# Mutating a minibinder against a sigma-70 region 4 protein

The target is an RNA polymerase sigma-70 region 4 domain-containing protein from Bacillaceae.

Target sequence: MDNAEGVKTLLSDYPKFVSRKRLGEYEAAEVLLDLHNALELADLTDRQREAIRLVYFEDLTQAEAGKRMGIAKQNVEAYISNAARKIAGIYYYWAGHGEGYSTGGRING

Starting binder sequence: GPPPPPPLTPEAMRAYYKLIIVPGPFTDAELDGVEWFIDFVAARSDDPRVRGIVERTRERIARARA

Predicted complex (target, then binder):
């Protein structure tokens, strides 16, 4: 299974995914802490951040994002895939660390 | 008495991720939702790591509103 594809789906619909777990008030602090750490530890580059913004938060296609960034579509795809792999390595480790659960995903680099 | 806590919504979580990942732009509704979420968390946690994240997030919200 390609956890990077799972992360791309989570980036587009993560709030819906998390809300399905019916987070309670006392769990919110742990969710914030683990998610903040996953995003911070992923150490995304400026190019990776810009590609995510254009594709997932401004809903551009990768081709449109490439035009905006002055690069080829394939380079946009690579930035997103590399970002997704960074996040997946930390996020799925967090989800399996413990307490919780095995999520619907598995870590497979 | 104090108002009941609003539920954690998908929109607030998405806005929080956006605030961490990208510089903007943000709507007022997005920033209000994130601010409410981090205030909700701060009221219920004494963890110094959570406090640090909350303070940093408030600074990010302030910059986005400026």
């Amino acid at each position: 299974m390609d956890n990077a594809e799972g992360v791309k789906t989570l980036l587009s619909d993560y709030p819906k995914f998390v809300s399905r777990k019916r987070l309670g008030e006392y769990e919110a602090a742990e969710v914030l802490l683990d998610l903040h750490n996953a995003l911070e530890l992923a150490d995304l580059t400026d190019r990776q951040r810009e590609a995510i913004r254009l594709v997932y938060f401004e809903d551009l296609t990768q081709a449109e994002a490439g035009k905006r960034m002055g690069i080829a579509k394939q380079n946009v795809e690579a930035y997103i895939s590399n970002a997704a792999r960074k996040i997946a390595g930390i996020y799925y480790y967090w989800a399996g660390h413990g307490e919780g659960y095995s999520t619907g995903g598995r870590i497979n680099g | 008495g104090p108002p009941p806590p609003p539920p954690l919504t998908p929109e607030a979580m998405r806005a929080y991720y956006k605030l961490i990942i990208v510089p903007g732009p943000f709507t007022d509704a997005e920033l209000d939702g994130v601010e409410w979420f981090i205030d909700f968390v701060a009221a219920r946690s004494d963890d110094p790591r959570v406090r640090g994240i909350v303070e940093r997030t408030r600074e990010r919200i302030a910059r986005a509103r400026a």

All structures and binding outcomes here are computational predictions, not measurements.

## Step 1: R14K, Y17R, F37K

What happens when the binder takes R14K and Y17R in helix 1 and F37K in helix 2?

Result: The variant comes out behind in the prediction, so the starting design remains the running best. Neither has a reliably placed complex, leaving no contacts to explain the difference.

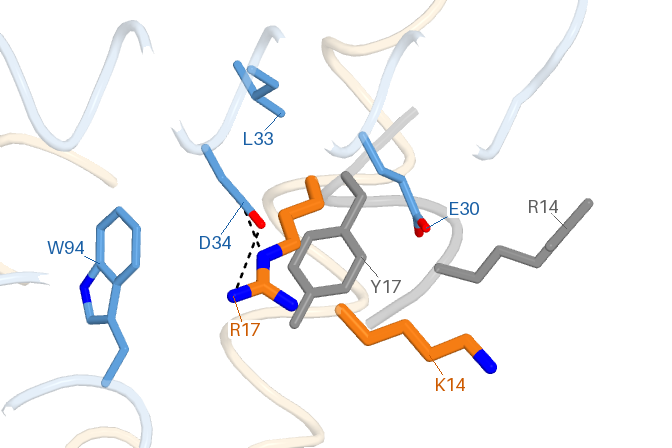
Binder mutations Y17R and R14K near target E30, L33, D34 and W94, with the old binder overlaid on the new pose (old side chains gray, new ones orange, target residues blue). In every panel, a dashed line is a polar contact in that particular model; the discussion ignores those that don't recur across predictions.

## Step 2: Y17M

How does Y17M, in helix 1, fare alone?

Result: It is predicted to stabilize the complex greatly and is carried forward in the new running best. The previously uncertain pose becomes defined, with binder M17 nestled against target L10, L11, L32, L35 and F57. Flexible, nonpolar methionine probably fits this hydrophobic pocket better than tyrosine's rigid ring and hydroxyl.

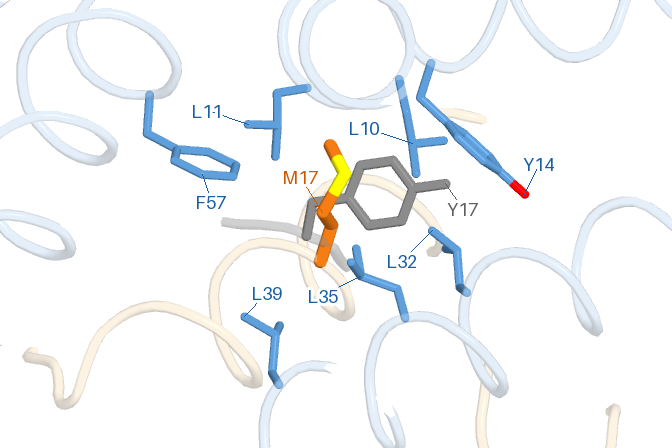
Binder Y17M among target L10, L11, L32, L35 and F57.

## Step 3: L8R, Y16L, F37V

What follows from L8R in the opening loop, Y16L in helix 1 and F37V in helix 2?

Result: A much weaker binder is expected, and its placement is uncertain. In the running best, L8 makes a backbone hydrogen bond to target E25, Y16 touches target L32 and hydrogen-bonds to target H36, and F37 covers target A29, L32 and L33. Losing two rings may leave that surface poorly covered, though no mutation is isolated.

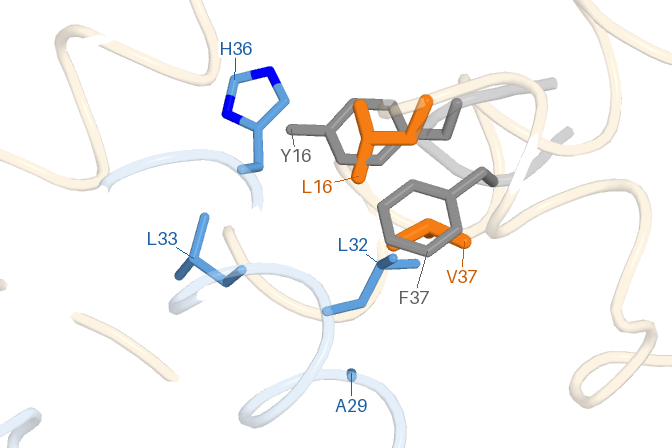
Binder Y16L and F37V beside target A29, L32, L33 and H36.

## Step 4: P7D, M17R, R44K

What do P7D in the loop, M17R in helix 1 and R44K in helix 2 do together?

Result: They are predicted to destabilize the complex severely, leaving no dependable pose. Binder P7 only grazes target E25, and binder R44 rests on target Y26. M17R is the likeliest cause, since it would put a charge into the leucine-rich pocket.

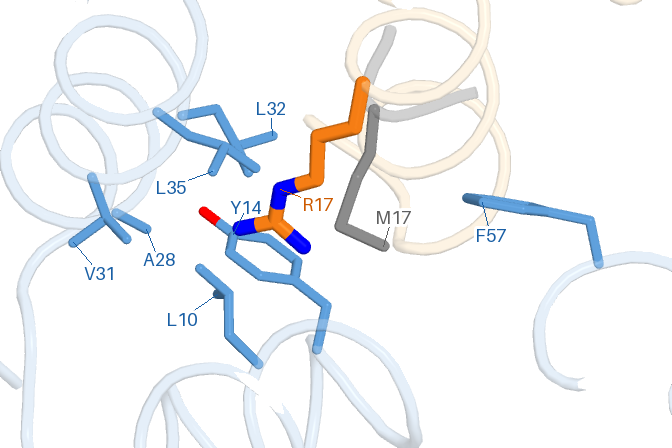
Binder M17R, overlaid on the earlier pose, near target L10, Y14, L32, L35 and F57.

## Step 5: L8H, F40R, T57D

How does the binder respond to L8H in the loop, F40R in helix 2 and T57D in helix 3?

Result: It falls far behind in the prediction and cannot be placed reliably. Beforehand, binder L8 meets target E25, binder F40 lies against target E25, Y26 and A29, and binder T57 just brushes target H36. Losing the phenyl ring may matter, but the three effects cannot be separated.

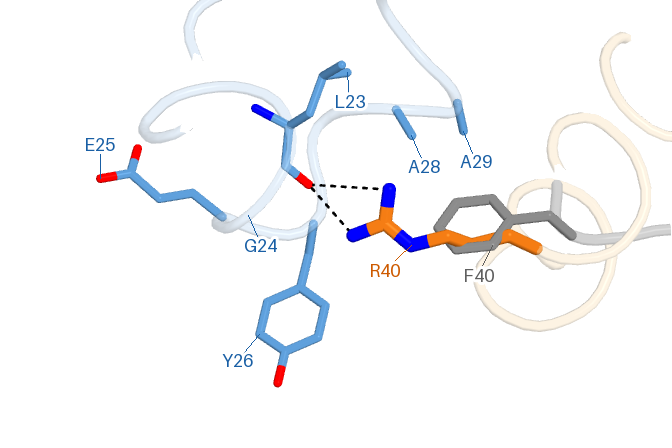
Binder F40R near target E25, Y26 and A29.

## Step 6: L8K, R44K, I53V

What comes of L8K in the loop, R44K in helix 2 and I53V in helix 3?

Result: This variant is expected to be a weaker binder. Binder position 8 loses its hold on target E25, and the shorter V53 reaches target H36 but no longer L33. Binder K44 adds a hydrogen bond to target Y26, and binder M13 picks up target A29, apparently without offsetting those losses.

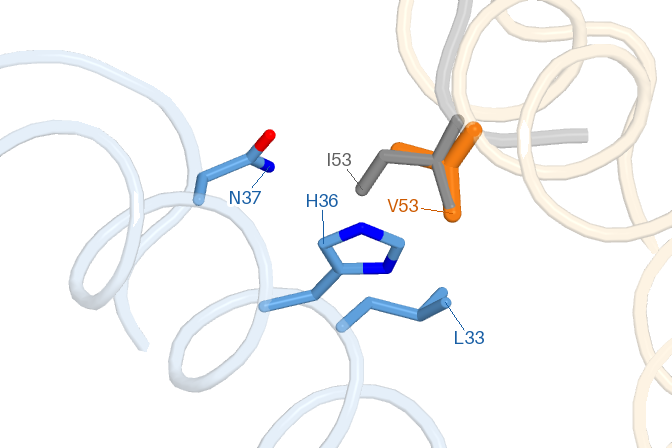
Binder I53V beside target L33, H36 and N37.

## Step 7: M13E

What does a negative charge in helix 1, from M13E, do?

Result: The prediction puts it far behind the running best. Binder M13 sits against target Y14 and L32, whereas this variant has no trustworthy pose. Lost nonpolar packing may contribute in this sequence, but there are no new contacts to confirm that.

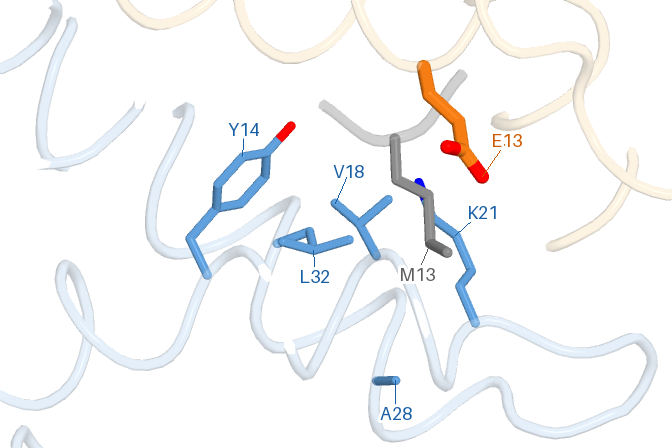
Binder M13E near target Y14, V18, K21 and L32.

## Step 8: Y16S

How does Y16S, which keeps a hydroxyl at this helix 1 position, compare?

Result: The mutation is predicted to destabilize the complex sharply, and the pose becomes uncertain. Binder Y16 both covers target L32 and H36 and hydrogen-bonds to that histidine. Serine is probably too short for either job.

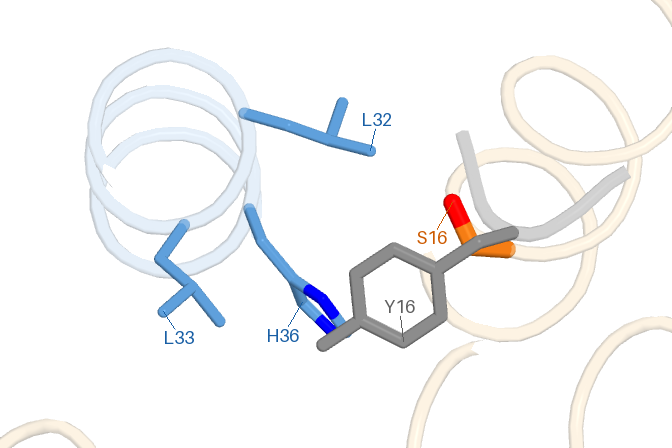
Binder Y16S facing target L32, L33 and H36.

## Step 9: M13I, R14F, F37L

What is the effect of M13I and R14F in helix 1 with F37L in helix 2?

Result: The design comes out far behind in the prediction, in a shifted pose. Binder I13 keeps target Y14 but trades L32 for P15 and V18. Binder F14 lacks arginine's hydrogen bond to the target Y56 backbone, and binder L37 only skims target L32, where phenylalanine also covers A29 and L33. Binder M17 loses target L32 too, suggesting a drift away from this hydrophobic patch.

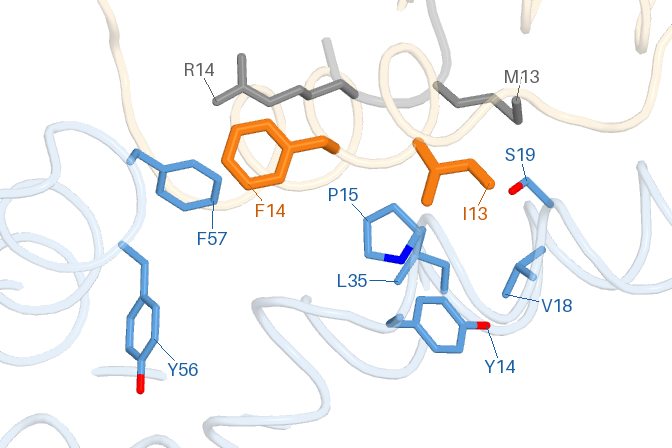
Binder M13I and R14F near target Y14, P15, V18, Y56 and F57.

## Step 10: M17L

What changes with M17L, a swap between nonpolar residues in helix 1?

Result: The two designs are about level in the prediction, and the running best keeps M17. Leucine retains target L10, L11 and F57 while giving up L32 and L35, so the pocket seems to allow some variation in shape.

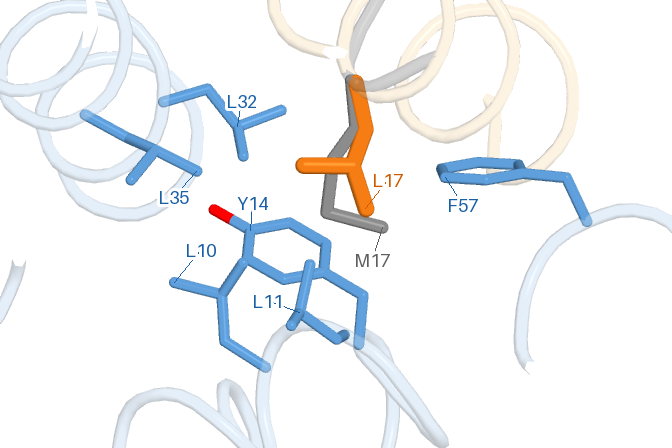
Binder M17L among target L10, L11, L32, L35 and F57.

## Step 11: K18W, I21R, V50W

Where do K18W and I21R in helix 1, plus V50W in helix 3, leave the design?

Result: It is expected to be a far weaker binder, with no settled pose. In the running best, K18 leans on target F57 and V50 on target L33. Binder I21 fits against target L39, I52 and F57, with a backbone hydrogen bond to target R49. Arginine may be ill suited to that nonpolar site beside a positive charge, and the tryptophans may crowd their neighbors.

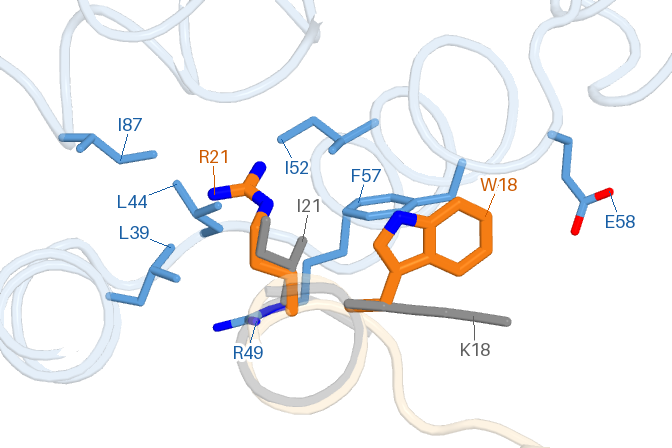
Binder I21R and K18W, overlaid on the earlier pose, near target L39, R49, I52 and F57.

## Step 12: R14M, M17A, F40Y

How do R14M and M17A in helix 1 combine with F40Y in helix 2?

Result: Together they are predicted to destabilize the complex. Binder A17 touches only target Y14, presumably leaving methionine's pocket underfilled. Binder position 14 moves from target Y56 and F57 to Y14 and P15, while binder Y40 keeps target E25 and Y26 but loses A29. The hydrogen bond from binder I21 to target R49 also disappears.

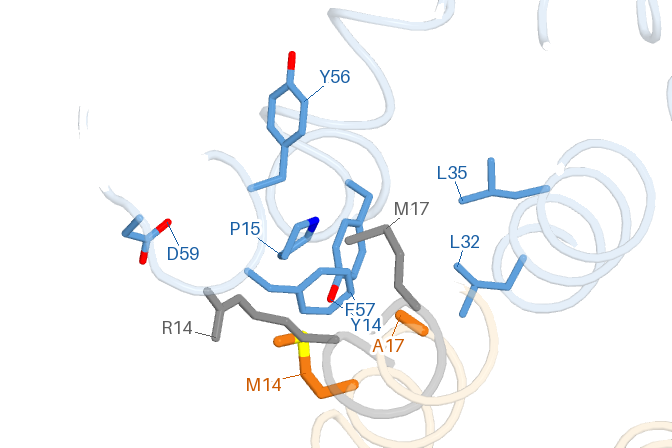
Binder M17A and R14M near target Y14, P15, L32, L35 and F57.

## Step 13: Y16T, I20T, V41I

What about Y16T and I20T in helix 1, alongside V41I in helix 2?

Result: This combination lands far behind in the prediction, without a reliable pose. In the running best, I20 meets target L35, H36 and L39, and V41 meets target Y26 and L33. Small, polar threonines probably cover the target helix poorly, and Y16S suggests that losing the tyrosine could be enough.

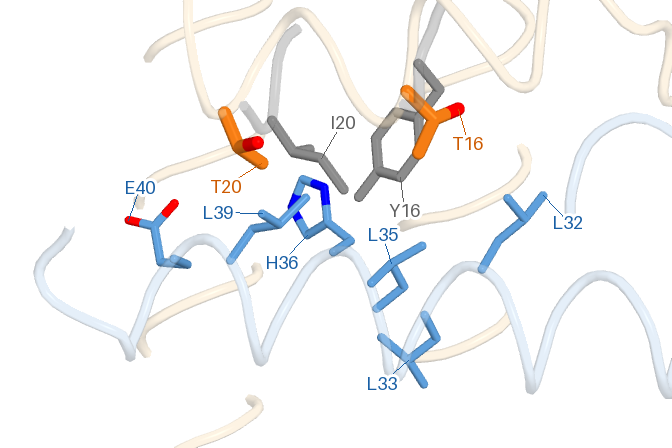
Binder I20T and Y16T along target L32, L35, H36 and L39.

## Step 14: F40Y

What does F40Y, in helix 2, do by itself?

Result: Predicted stability is essentially unchanged, so the running best keeps F40. Tyrosine preserves the packing against target E25, Y26 and A29 and adds hydrogen bonds to E25 and the Y26 backbone, while binder M17 loses target L35. Extra hydrogen bonds need not bring a net gain.

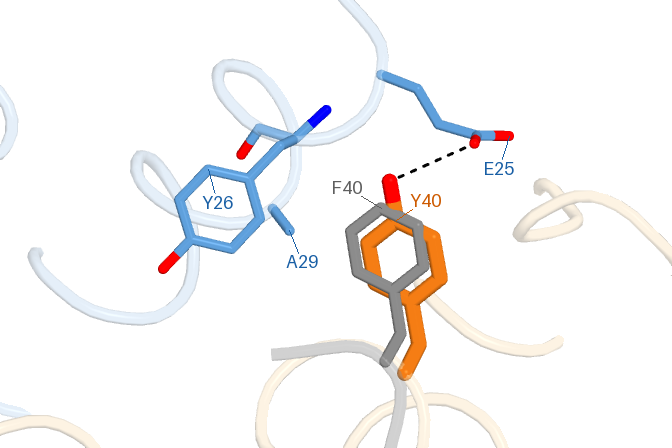
Binder F40Y beside target E25, Y26 and A29.

## Step 15: M17I, F37I, R44W

How does M17I in helix 1 fare with F37I and R44W in helix 2?

Result: A much weaker binder is predicted, and the pose moves. Binder I17 gains target L39 but loses L32 and F57, binder I37 retains only target L32, and binder position 44 switches from target Y26 to E25. Isoleucine branches close to the backbone and may fit these sites poorly, though the tryptophan could also contribute.

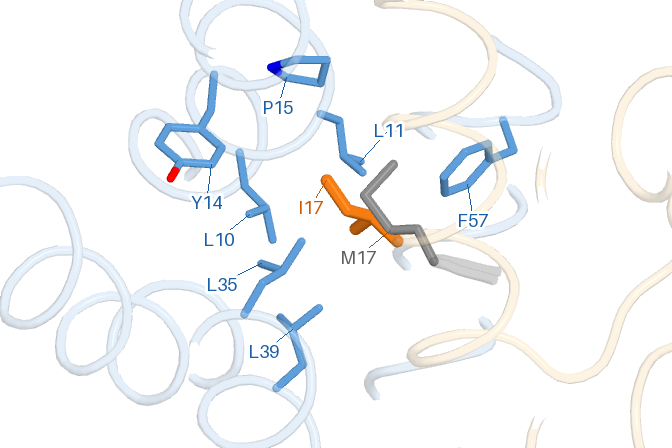
Binder M17I among target L10, L11, L35, L39 and F57.

## Step 16: V41E

What happens when V41E places an acid in helix 2?

Result: It is predicted to destabilize the complex greatly, and no clear pose remains. Binder V41 tucks against target Y26 and L33, where a longer, charged side chain would probably be costly to bury.

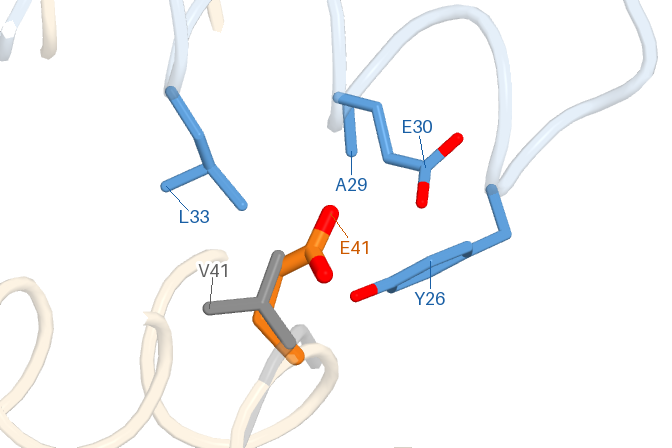
Binder V41E, overlaid on the earlier pose, near target Y26, A29, E30 and L33.

## Step 17: P7R, M13E, E35Q

What do P7R in the loop, M13E in helix 1 and E35Q in helix 2 produce?

Result: The variant comes out ahead in the prediction, and all three mutations join Y17M in the running best. Binder E13 keeps methionine's contacts with target Y14 and L32, adding a hydrogen bond to target S19 and a salt bridge to target R20. Binder P10 gains target F17, binder R14 trades its hydrogen bond to the target Y56 backbone for one to the P15 backbone, and binder F40 loses target A29.

M13E alone falls far behind in step 7, so its companions matter. Yet binder R7 only grazes target E25, as proline does, and binder position 35 has no lasting contact before or after. Both mutations make the binder less negative, which might offset the new acid, but their contacts do not explain the reversal.

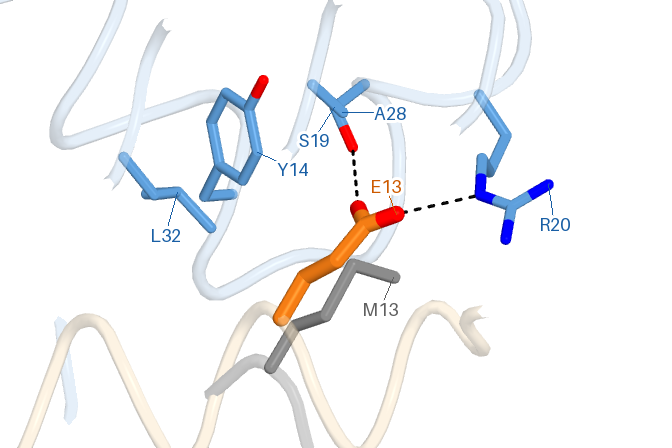
Binder M13E near target Y14, S19, R20 and L32.

## Step 18: L8Q, Y16V, F37I

How does the running best respond to L8Q in the loop, Y16V in helix 1 and F37I in helix 2?

Result: The variant is expected to be a far weaker binder and is dropped. Its pose is uncertain, whereas the running best has backbone hydrogen bonds from L8 to target R20 and E25, with Y16 and F37 spanning target A29, L32, L33 and H36. As in step 3, removing both rings is a plausible cause.

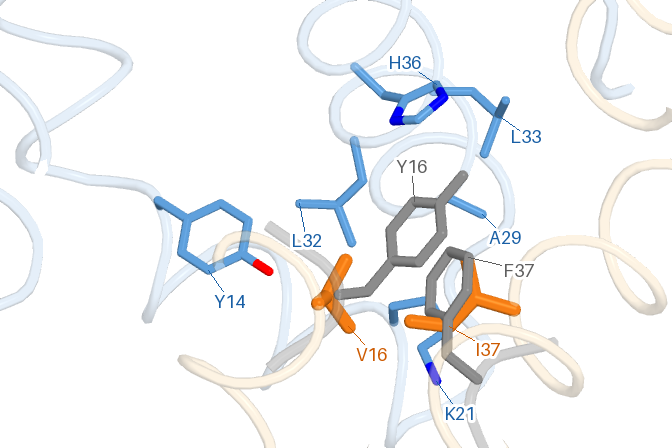
Binder F37I and Y16V near target A29, L32, L33 and H36.

## The overall best: P7R, M13E, Y17M, E35Q

The step 17 design comes out far ahead of the start in the prediction, with a confidently modelled interface.

Final binder sequence: GPPPPPRLTPEAERAYMKLIIVPGPFTDAELDGVQWFIDFVAARSDDPRVRGIVERTRERIARARA

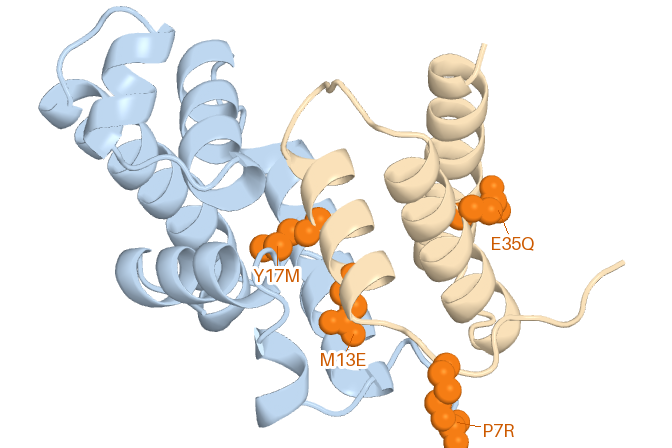
The whole final complex, with the target pale blue, the binder pale orange and the side chains of P7R, M13E, Y17M and E35Q as orange spheres.

## What this target wants from a binder

The predictions favor a nonpolar side chain at binder position 17, filling the pocket formed by target L10, L11, L32, L35 and F57. Methionine and leucine do about equally well and tyrosine far worse. Alanine, isoleucine and arginine appear only in combinations that fall behind.

Around that anchor, they favor binder Y16 against target L32 and H36, and valine over glutamate at binder position 41. Combined mutations suggest, less directly, keeping the binder's aromatic F37 and nonpolar L8, I20, I21 and I53. Binder position 40 accepts phenylalanine or tyrosine. Binder E13 can pair with target R20, but is favored only in the design that also carries P7R and E35Q.

The predictions argue against shrinking the binder's interface aromatics or putting charges at its positions 17, 21 and 41. They also favor judging each polar mutation within its full sequence, since the same one can come out behind alone and ahead in company.